The target is a bacterial transcriptional regulator of the PadR family.

Target sequence: MRGPSTSYELKRAVNHSVGYFWPFPHAQLYSEPKRLYELGLLDLQAEKDGRRRQTYTVTDAGMTALRAWLAEPTEEPLQVRDVGELKLFFGEFAESKDILNLAREQIEQHQERISTYEEMQARFGQREDVAARMVPLGLGLAIEHAALRFWQDLEKERS

Starting minibinder sequence: QSDSVFYEDFDYDDEDEDEWEEKMAEFAKKKEKQYSEYYEEANRRGPLAGPNAAGPLALLAQLNASLPIAFQ

The two are predicted to dock like this:
Amino acid sequence: MRGPSTSYELKRAVNHSVGYFWPFPHAQLYSEPKRLYELGLLDLQAEKDGRRRQTYTVTDAGMTALRAWLAEPTEEPLQVRDVGELKLFFGEFAESKDILNLAREQIEQHQERISTYEEMQARFGQREDVAARMVPLGLGLAIEHAALRFWQDLEKERS
Amino acid sequence: QSDSVFYEDFDYDDEDEDEWEEKMAEFAKKKEKQYSEYYEEANRRGPLAGPNAAGPLALLAQLNASLPIAFQ
């Protein structure tokens, strides 16, 4: 449907689609279309209006590259950088009250995230036009519930 | 690792297109050497193999015109 987009429009489109699970640096999305144009994966058109807006369209080579990337094995393991988990690793140096407070803090944060994800699922879960984009939400919920259970058990053990 | 080059601009306000583009261009110019080195390495591994999935995300807008705003 919609073809060309500016870097700003790209940033908004990505933010409105994958933003709920994939934080991204804006400058990377600003720079990337120019690189892909140089590689022939995007075409560039300048608008005739005086705004000098540069719009990009995906080439056949760009679609081929995307499908190839999707077909590649994903060998990178899940990587989690969790400060709460790291603090537990140093737990022998922590005061008991600080670990208990950490657990309670984590419980609250996970409960809030679960509530947010469940609201999104209720709002969009029945829409066929976004069904593929909502599949990662199920994984997010599973991870949040597992983490919540861990911290609740820890809080009970240490209280 | 390489996403730390871009991390400083993650929280910029996106309500004003001209302001956003000016700030991104200024940041990219300031980081020009780091960006150049990053892209040379990423291009060696494959055009879409870079970190943060920036390549696939840059292609996304052409495929995705009707995204729900409620995901913001």
């Amino acid at each position: 449907m919609r073809g060309p987009s500016t870097s700003y429009e790209l940033k908004r489109a990505v933010n409105h689609s994958v933003g709920y699970f994939w934080p991204f640096p804006h400058a990377q999305l600003y720079s990337e279309p120019k690189r892909l144009y140089e590689l022939g994966l995007l075409d560039l058109q300048a608008e005739k209006d005086g705004r000098r807006r540069q719009t990009y369209t995906v080439t056949d080579a760009g679609m081929t590259a995307l499908r190839a990337w999707l077909a590649e094995p994903t060998e990178e393991p899940l990587q989690v950088r969790d400060v709460g988990e790291l603090k537990l690793f140093f737990g022998e140096f922590a005061e008991s009250k600080d670990i208990l407070n950490l657990a309670r803090e984590q419980i609250e944060q996970h409960q809030e995230r679960i509530s947010t994800y469940e609201e999104m699922q209720a709002r969009f879960g029945q829409r066929e036009d976004v069904a593929a984009r909502m599949v990662p939400l199920g994984l997010g919920l599973a991870i949040e519930h597992a983490a919540l259970r861990f911290w609740q058990d820890l809080e009970k053990e240490r209280s | 690792q390489s996403d730390s080059v871009f991390y400083e601009d993650f929280d910029y306000d996106d309500e004003d297109e001209d302001e956003w583009e000016e700030k991104m261009a200024e940041f990219a110019k300031k980081k020009e050497k780091q960006y150049s080195e990053y892209y040379e390495e990423a291009n060696r591994r494959g055009p879409l193999a870079g970190p943060n999935a920036a390549g696939p995300l840059a292609l996304l807008a052409q495929l995705n015109a009707s995204l729900p705003i409620a995901f913001q």

Every structure here is a computational prediction, and every outcome is computed from the predicted interface rather than measured.

## Step 1: F10Y

We begin with F10Y, which adds a hydroxyl to a binder loop residue, Phe10, whose ring rests against the target's Pro23, Phe24 and Pro25. The modelled interaction gets weaker, so the starting design remains the current lead. The variant has no reliable pose to inspect, but a polar group may be unwelcome on such a nonpolar patch.

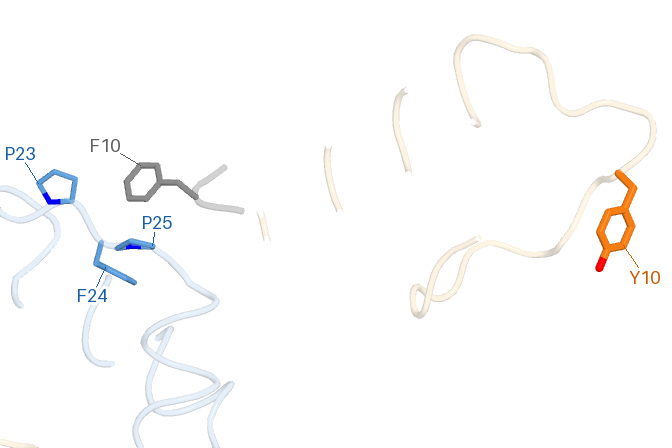
F10Y laid onto the starting pose, with the old side chain in gray, the new one in orange, and target Pro23, Phe24 and Pro25 in blue. The close-ups each come from a single predicted structure, whose polar contacts are dashed; the discussion ignores those that don't recur across predictions.

## Step 2: E17L

In the binder's second helix, Glu17 lies against the target's Tyr8, and E17L offers that ring a hydrophobic partner. This weakens the modelled interaction, and the binder can no longer be placed with confidence. The target's Arg53 is nearby, so losing the negative charge could be the cost.

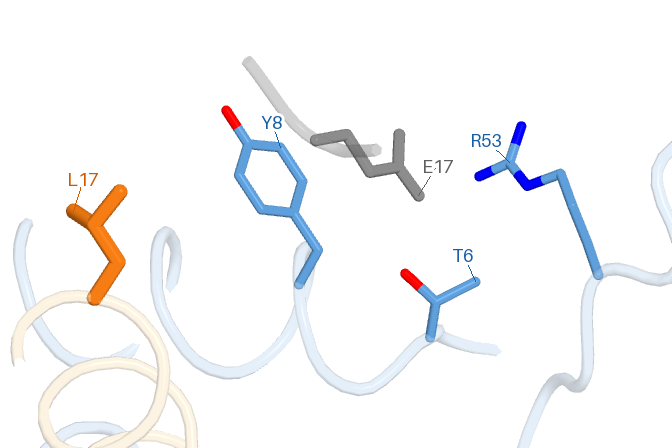
E17L overlaid on the starting pose, beside target Thr6, Tyr8 and Arg53.

## Step 3: E17M

E17M replaces the same glutamate, next to target Tyr8, with a side chain longer and more flexible than leucine. Again the modelled interaction is weaker than the lead's, and the pose is uncertain. Reach without charge does not seem to be enough.

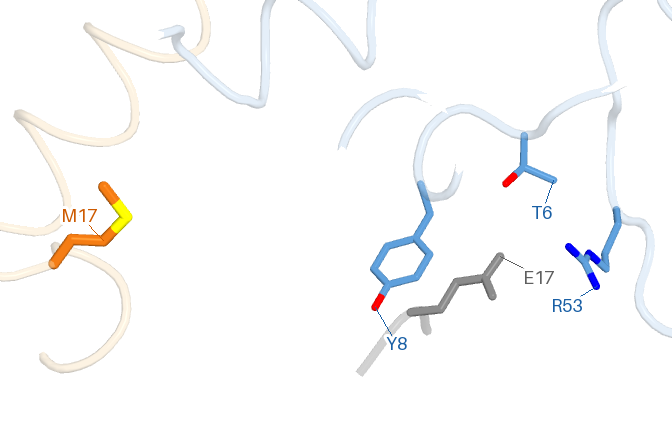
E17M on the starting pose, with target Thr6, Tyr8 and Arg53.

## Step 4: Y38R+Y39I+N52Q

Now take Y38R+Y39I+N52Q. The binder's Tyr38, in the second helix, and Asn52, in the third, both hydrogen-bond to target Gln28, and Asn52 also has a backbone hydrogen bond with target Trp22. Binder Tyr39 lies against the target's Ser31 and Arg35 and hydrogen-bonds to its Glu32.

The result is a weaker modelled interaction, with no trustworthy pose. Disturbing a set of hydrogen bonds that depend on precise geometry is a plausible cause, though we cannot single out one substitution.

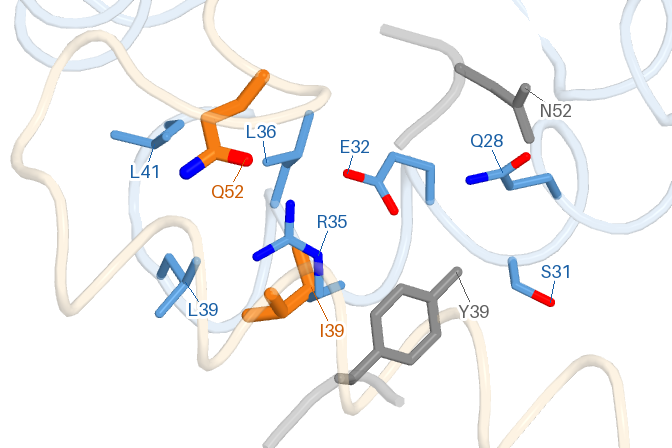
Y39I and N52Q overlaid on the starting pose, among target residues including Gln28, Ser31, Glu32 and Arg35.

## Step 5: E17F+G55N+A65Y

E17F+G55N+A65Y enlarges three binder residues. Glu17 touches target Tyr8, while in the third helix Gly55 makes a backbone hydrogen bond to target Glu32 and Ala65 meets the target's Met1 and Arg2.

Together they weaken the modelled interaction and leave the binder's placement unresolved. Crowding could contribute, as could the missing charge at position 17, but the effects cannot be separated.

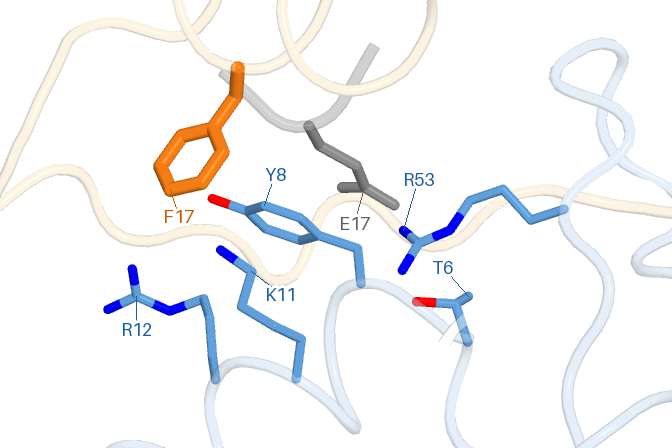
E17F on the starting pose, near target Thr6, Tyr8, Lys11, Arg12 and Arg53.

## Step 6: E21A

E21A trims a glutamate in the binder's second helix that only grazes the target's Thr6, Tyr8 and Tyr30. The modelled interaction comes out weaker, without a dependable pose. Such light contacts do not explain the loss, although a longer-range effect of the charge is possible.

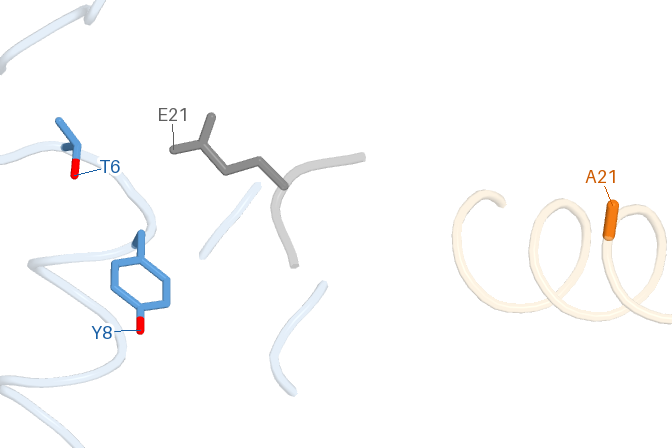
E21A laid onto the starting pose, next to target Thr6 and Tyr8.

## Step 7: E17D

E17D keeps the charge of binder Glu17, beside target Tyr8, and shortens the side chain by one carbon. Even this makes the modelled interaction weaker and the pose uncertain. Leucine, methionine and aspartate all fall short, which suggests that this position needs both the charge and the reach of glutamate.

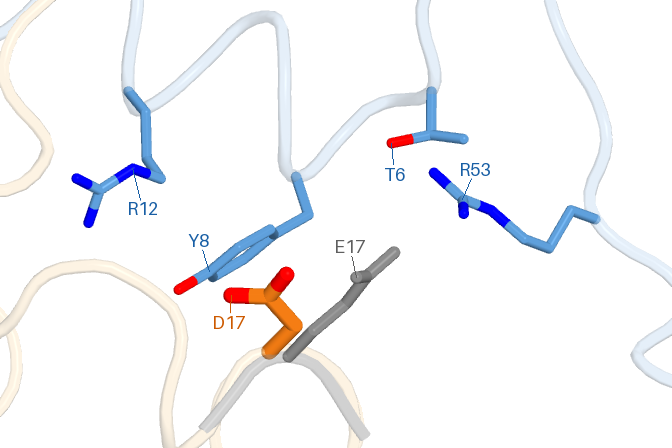
E17D overlaid on the starting pose, with target Thr6, Tyr8, Arg12 and Arg53.

## Step 8: D3E+P56V+L63F

Next comes D3E+P56V+L63F. Asp3, in the binder's first helix, has no steady partner on the target. In the third helix, Pro56 touches target Trp69, and Leu63 touches target Met63.

The modelled interaction gets far stronger, and this variant becomes the current lead. The pose shifts: binder Val56 now sits against the target's Phe24, Glu32 and Pro33, binder Phe63 meets target Gly3, Pro4 and Ala13, and binder Glu3 brushes target Gln28. The binder's Pro51 also settles against target Trp22, while its Phe10 loses target Phe24.

Valine supplies the backbone NH that proline lacks, along with a compact hydrophobic side chain, so it may help the helix seat differently. The gain, however, belongs to the three substitutions as a group.

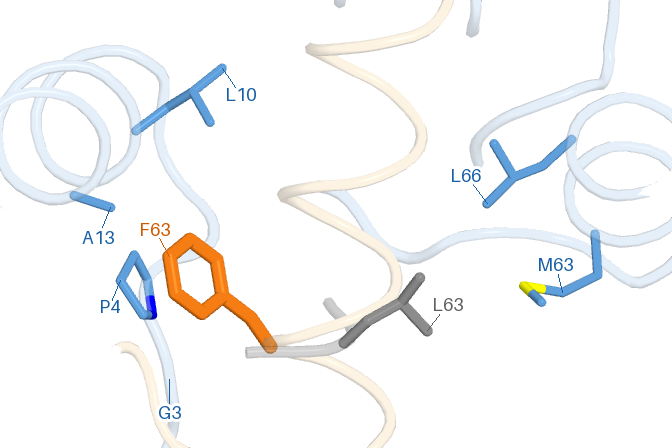
L63F with target Gly3, Pro4, Leu10, Ala13, Met63 and Leu66.

## Step 9: S66G

On this new lead, S66G removes the side chain of a binder loop serine that has no stable contact with the target. The modelled interaction is essentially unchanged, and the lead stays. Glycine finds no partner either. Elsewhere, binder Tyr39 gains a hydrogen bond to the backbone of target Glu32 and binder Phe63 reaches target Ser5, with no evident benefit.

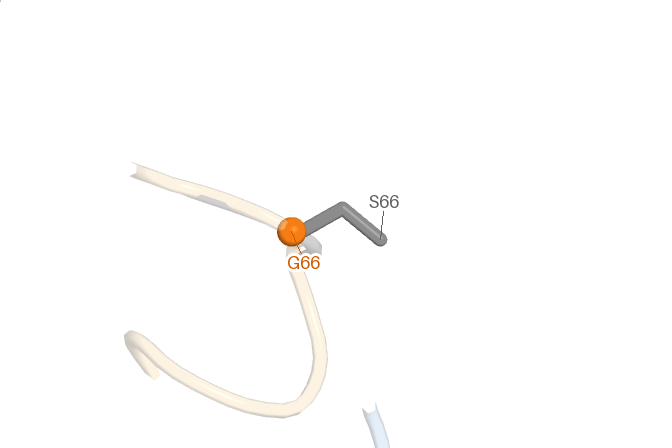
S66G in the binder's loop, with no target residue close enough to draw.

## Step 10: D18T+V56I+A58D

Consider D18T+V56I+A58D. In the current lead, Asp18 of the second helix forms a salt bridge with target Arg51. In the third helix, Val56 contacts the target's Phe24, Glu32 and Pro33, and Ala58 rests on target Leu66.

Here the modelled interaction becomes far weaker, and no convincing pose emerges. Any of the changes might contribute: threonine cannot keep the salt bridge, isoleucine adds bulk where valine fits, and aspartate brings a charge to a hydrophobic contact.

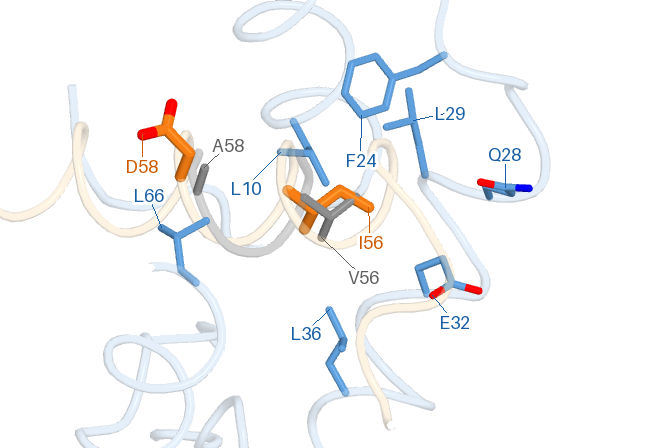
V56I and A58D among target residues including Leu10, Phe24, Glu32 and Leu66.

## Step 11: N52H

N52H puts a ring in place of binder Asn52, which hydrogen-bonds to the target's Trp22 and Gln28 and lies against its Phe24. The modelled interaction weakens, so asparagine stays.

Histidine keeps both hydrogen-bond partners and adds packing against target Trp22 and Pro25, although the neighbouring binder Ala53 loses touch with target Glu32. The contacts give no clear explanation. Perhaps the smaller amide fits with less strain.

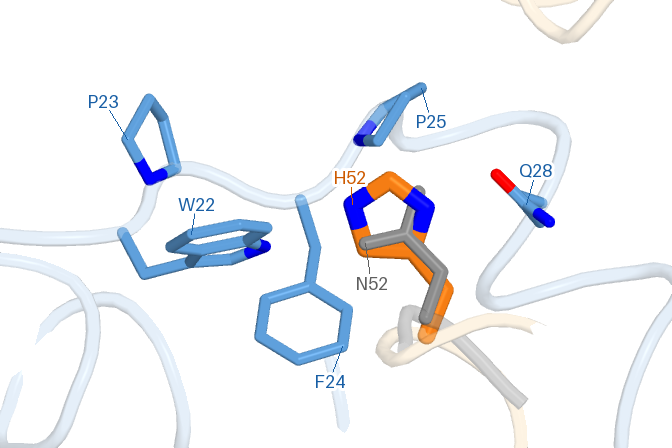
N52H beside target Trp22, Pro23, Phe24, Pro25 and Gln28.

## Step 12: D18A+L48Y+L60S

D18A+L48Y+L60S alters binder Asp18, the salt-bridge partner of target Arg51, along with two binder leucines. Leu48, in a loop, touches target Ala65 and Trp69, and Leu60, in the third helix, touches target Leu42.

We get a far weaker modelled interaction. Binder Ala18 has no steady contact, and Ser60 only skims the target's Ser5, Leu10, Leu42 and Val58. Binder Tyr48 stays on target Trp69 and hydrogen-bonds to target Glu72, but elsewhere the salt bridge from binder Asp13 to target Lys11 disappears. The lost charge pairs and hydrophobic packing probably outweigh the additions.

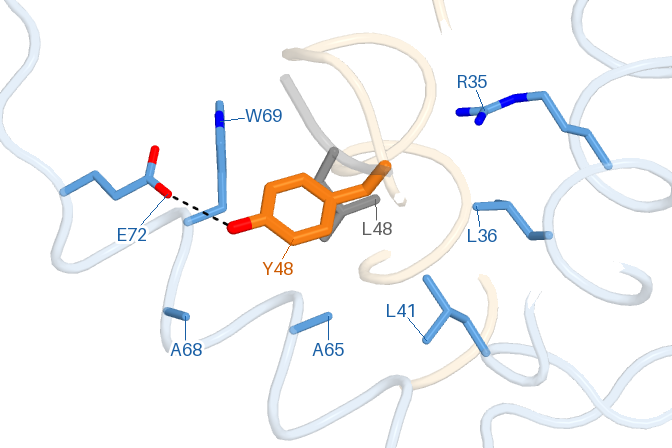
L48Y with target residues including Arg35, Ala65, Trp69 and Glu72.

## Step 13: E15L+F63L+S66G

E15L+F63L+S66G combines two loop substitutions with a return to leucine at position 63. Beforehand, binder Glu15 has a backbone hydrogen bond to target Tyr8, binder Phe63 lies against target Gly3, Pro4 and Ala13, and binder Ser66 has no regular partner.

The modelled interaction strengthens, and all three substitutions pass into the current lead. Binder Leu63 contacts target Ser5 and Ala13, while Leu15 only brushes target Tyr8, and Gly66 grazes target Met1 and Arg2. Farther away, binder Asp13 gains a hydrogen bond to target His26, and binder Ile69 meets target His16.

S66G alone made no real difference, so the gain probably involves the other substitutions or the combination, perhaps by letting the loops settle differently.

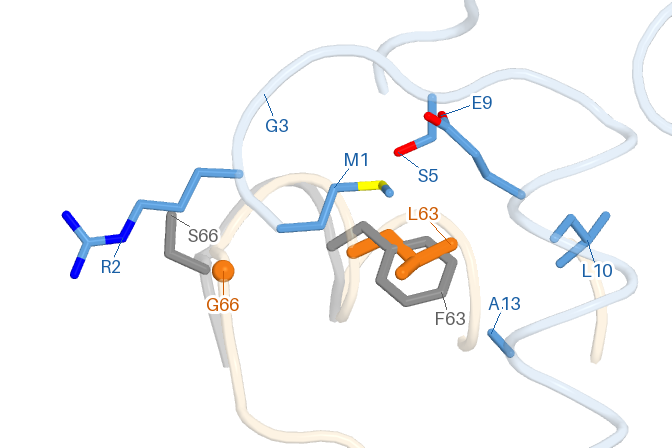
F63L and S66G near target residues including Met1, Arg2, Ser5 and Ala13.

## Step 14: F71V

Near the binder's C terminus, Phe71 lies against the target's His16, Ser17, Tyr20, Met120, Phe124 and Met134. F71V cuts that ring down to a small branched group.

The modelled interaction holds about level, and the lead keeps phenylalanine. Valine makes only glancing contact with target His16, Arg123 and Phe124, while binder Tyr7 picks up target Pro25 and binder Ile69 picks up target Ala13. Either those gains compensate, or this tail contributes less than its contacts suggest.

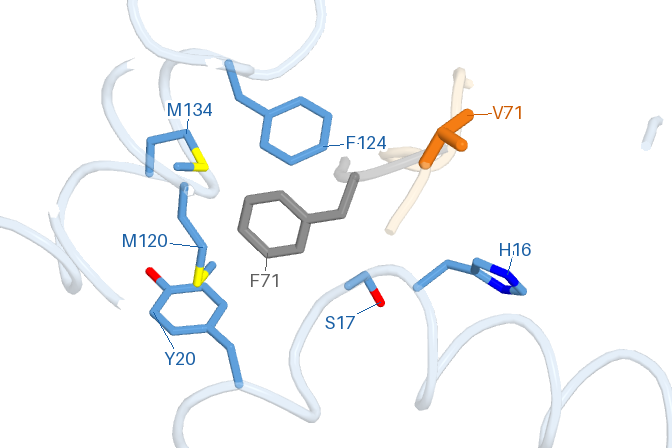
F71V with target His16, Ser17, Tyr20, Met120, Phe124 and Met134.

## Step 15: G50S

G50S adds a small polar side chain just before the binder's third helix, where Gly50 has no lasting contact with the target. This gives a stronger modelled interaction, and the variant takes over as the current lead.

Ser50 itself only just reaches target Gln28. Binder Tyr7 regains target Pro25, though that also happened in the previous step without a net gain, and binder Gln72 loses target His16. Since serine is less flexible than glycine, it may steady the entry into the helix, but the contacts alone do not account for the result.

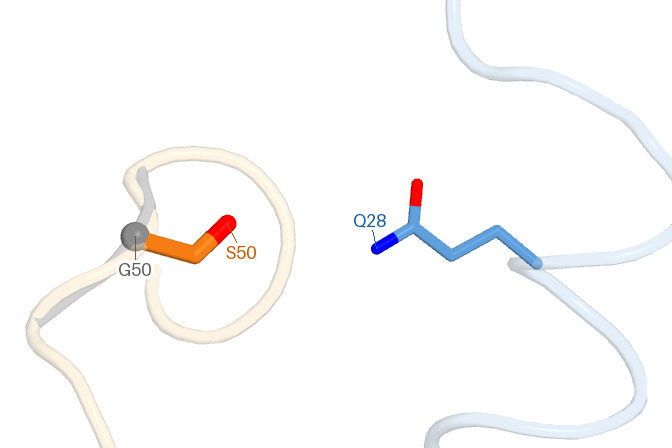
G50S next to target Gln28.

## Step 16: P47K

In the same loop, binder Pro47 makes a backbone hydrogen bond to target Arg35, and P47K swaps its rigid ring for a long, charged chain. There is little change in the modelled interaction, so proline is retained.

Lysine keeps the hydrogen bond and lies along target Leu39 and Leu41, while binder Asn43 gives up its own contact with that Leu39. A bond made through the backbone may explain why such different side chains both serve.

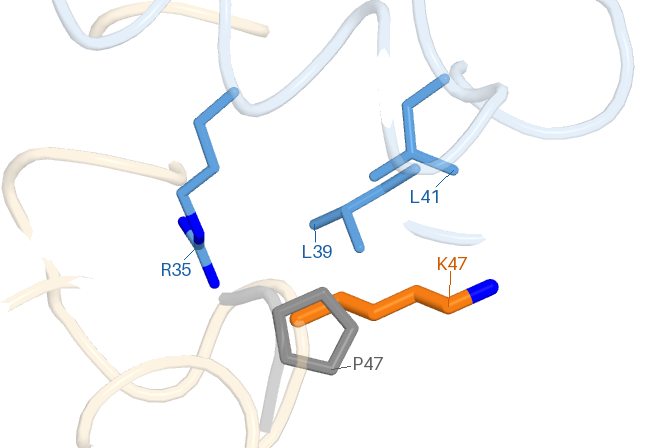
P47K alongside target Arg35, Leu39 and Leu41.

## Step 17: A61Q

A61Q lengthens Ala61, a residue of the binder's third helix in faint contact with target Val58, Met63 and Leu66. The modelled interaction stays about the same, and the substitution is not carried forward. Glutamine does rest against target Met63, but a polar amide probably has little to offer this hydrophobic surface.

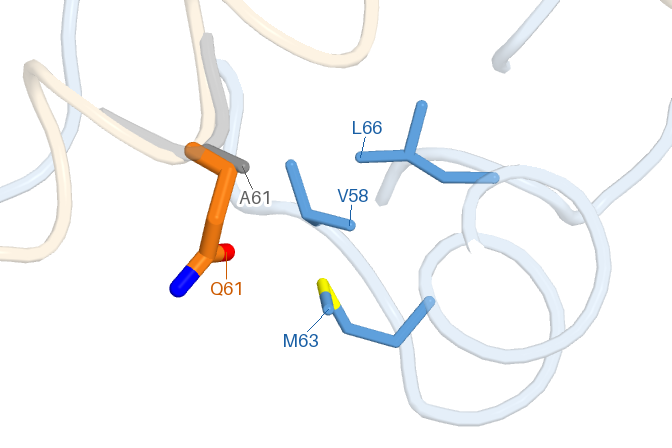
A61Q near target Val58, Met63 and Leu66.

## What the predictions favor

The best design overall is the lead from step 15, with a modelled interaction far stronger than the start's. It differs from the start by D3E+E15L+G50S+P56V+S66G.

Final sequence: QSESVFYEDFDYDDLDEDEWEEKMAEFAKKKEKQYSEYYEEANRRGPLASPNAAGVLALLAQLNAGLPIAFQ

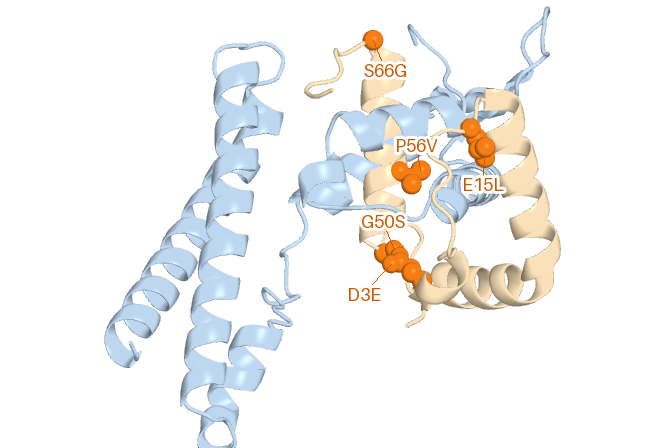
The whole final complex, with the target in pale blue, the binder in pale orange, and side chains that differ from the start as orange spheres.

The predictions favor a hydrophobic face on the binder's third helix. Its Val56, Leu57, Leu59 and Leu60 cover a target surface that includes Leu10, Phe24, Pro33, Leu36 and Leu42. Beside them, binder Ala58 meets target Leu66, and binder Leu48 meets target Trp69. On the second helix, Trp20 and Met24 lie against target His26 and Tyr30, although no substitution tests them.

Around that packing, the predictions favor polar side chains of particular lengths. Binder position 17 prefers glutamate, which in the final model forms salt bridges with target Arg51 and Arg53. Position 52 prefers asparagine, hydrogen-bonded to target Trp22 and Gln28, and binder Tyr39 bonds to target Ser31 and Glu32. In the binder's loops, serine is preferred to glycine at position 50 and, in the starting design, phenylalanine to tyrosine at position 10. Positions 47, 61, 66 and 71 tolerate the substitutions tried.

On the binder, the models argue against shortening or neutralizing Glu17, trimming Glu21 to alanine, and enlarging Asn52. Less certainly, because these changes came in groups, they also disfavor removing the charge of Asp18 and placing charged or small polar residues on the hydrophobic face at positions 58 and 60.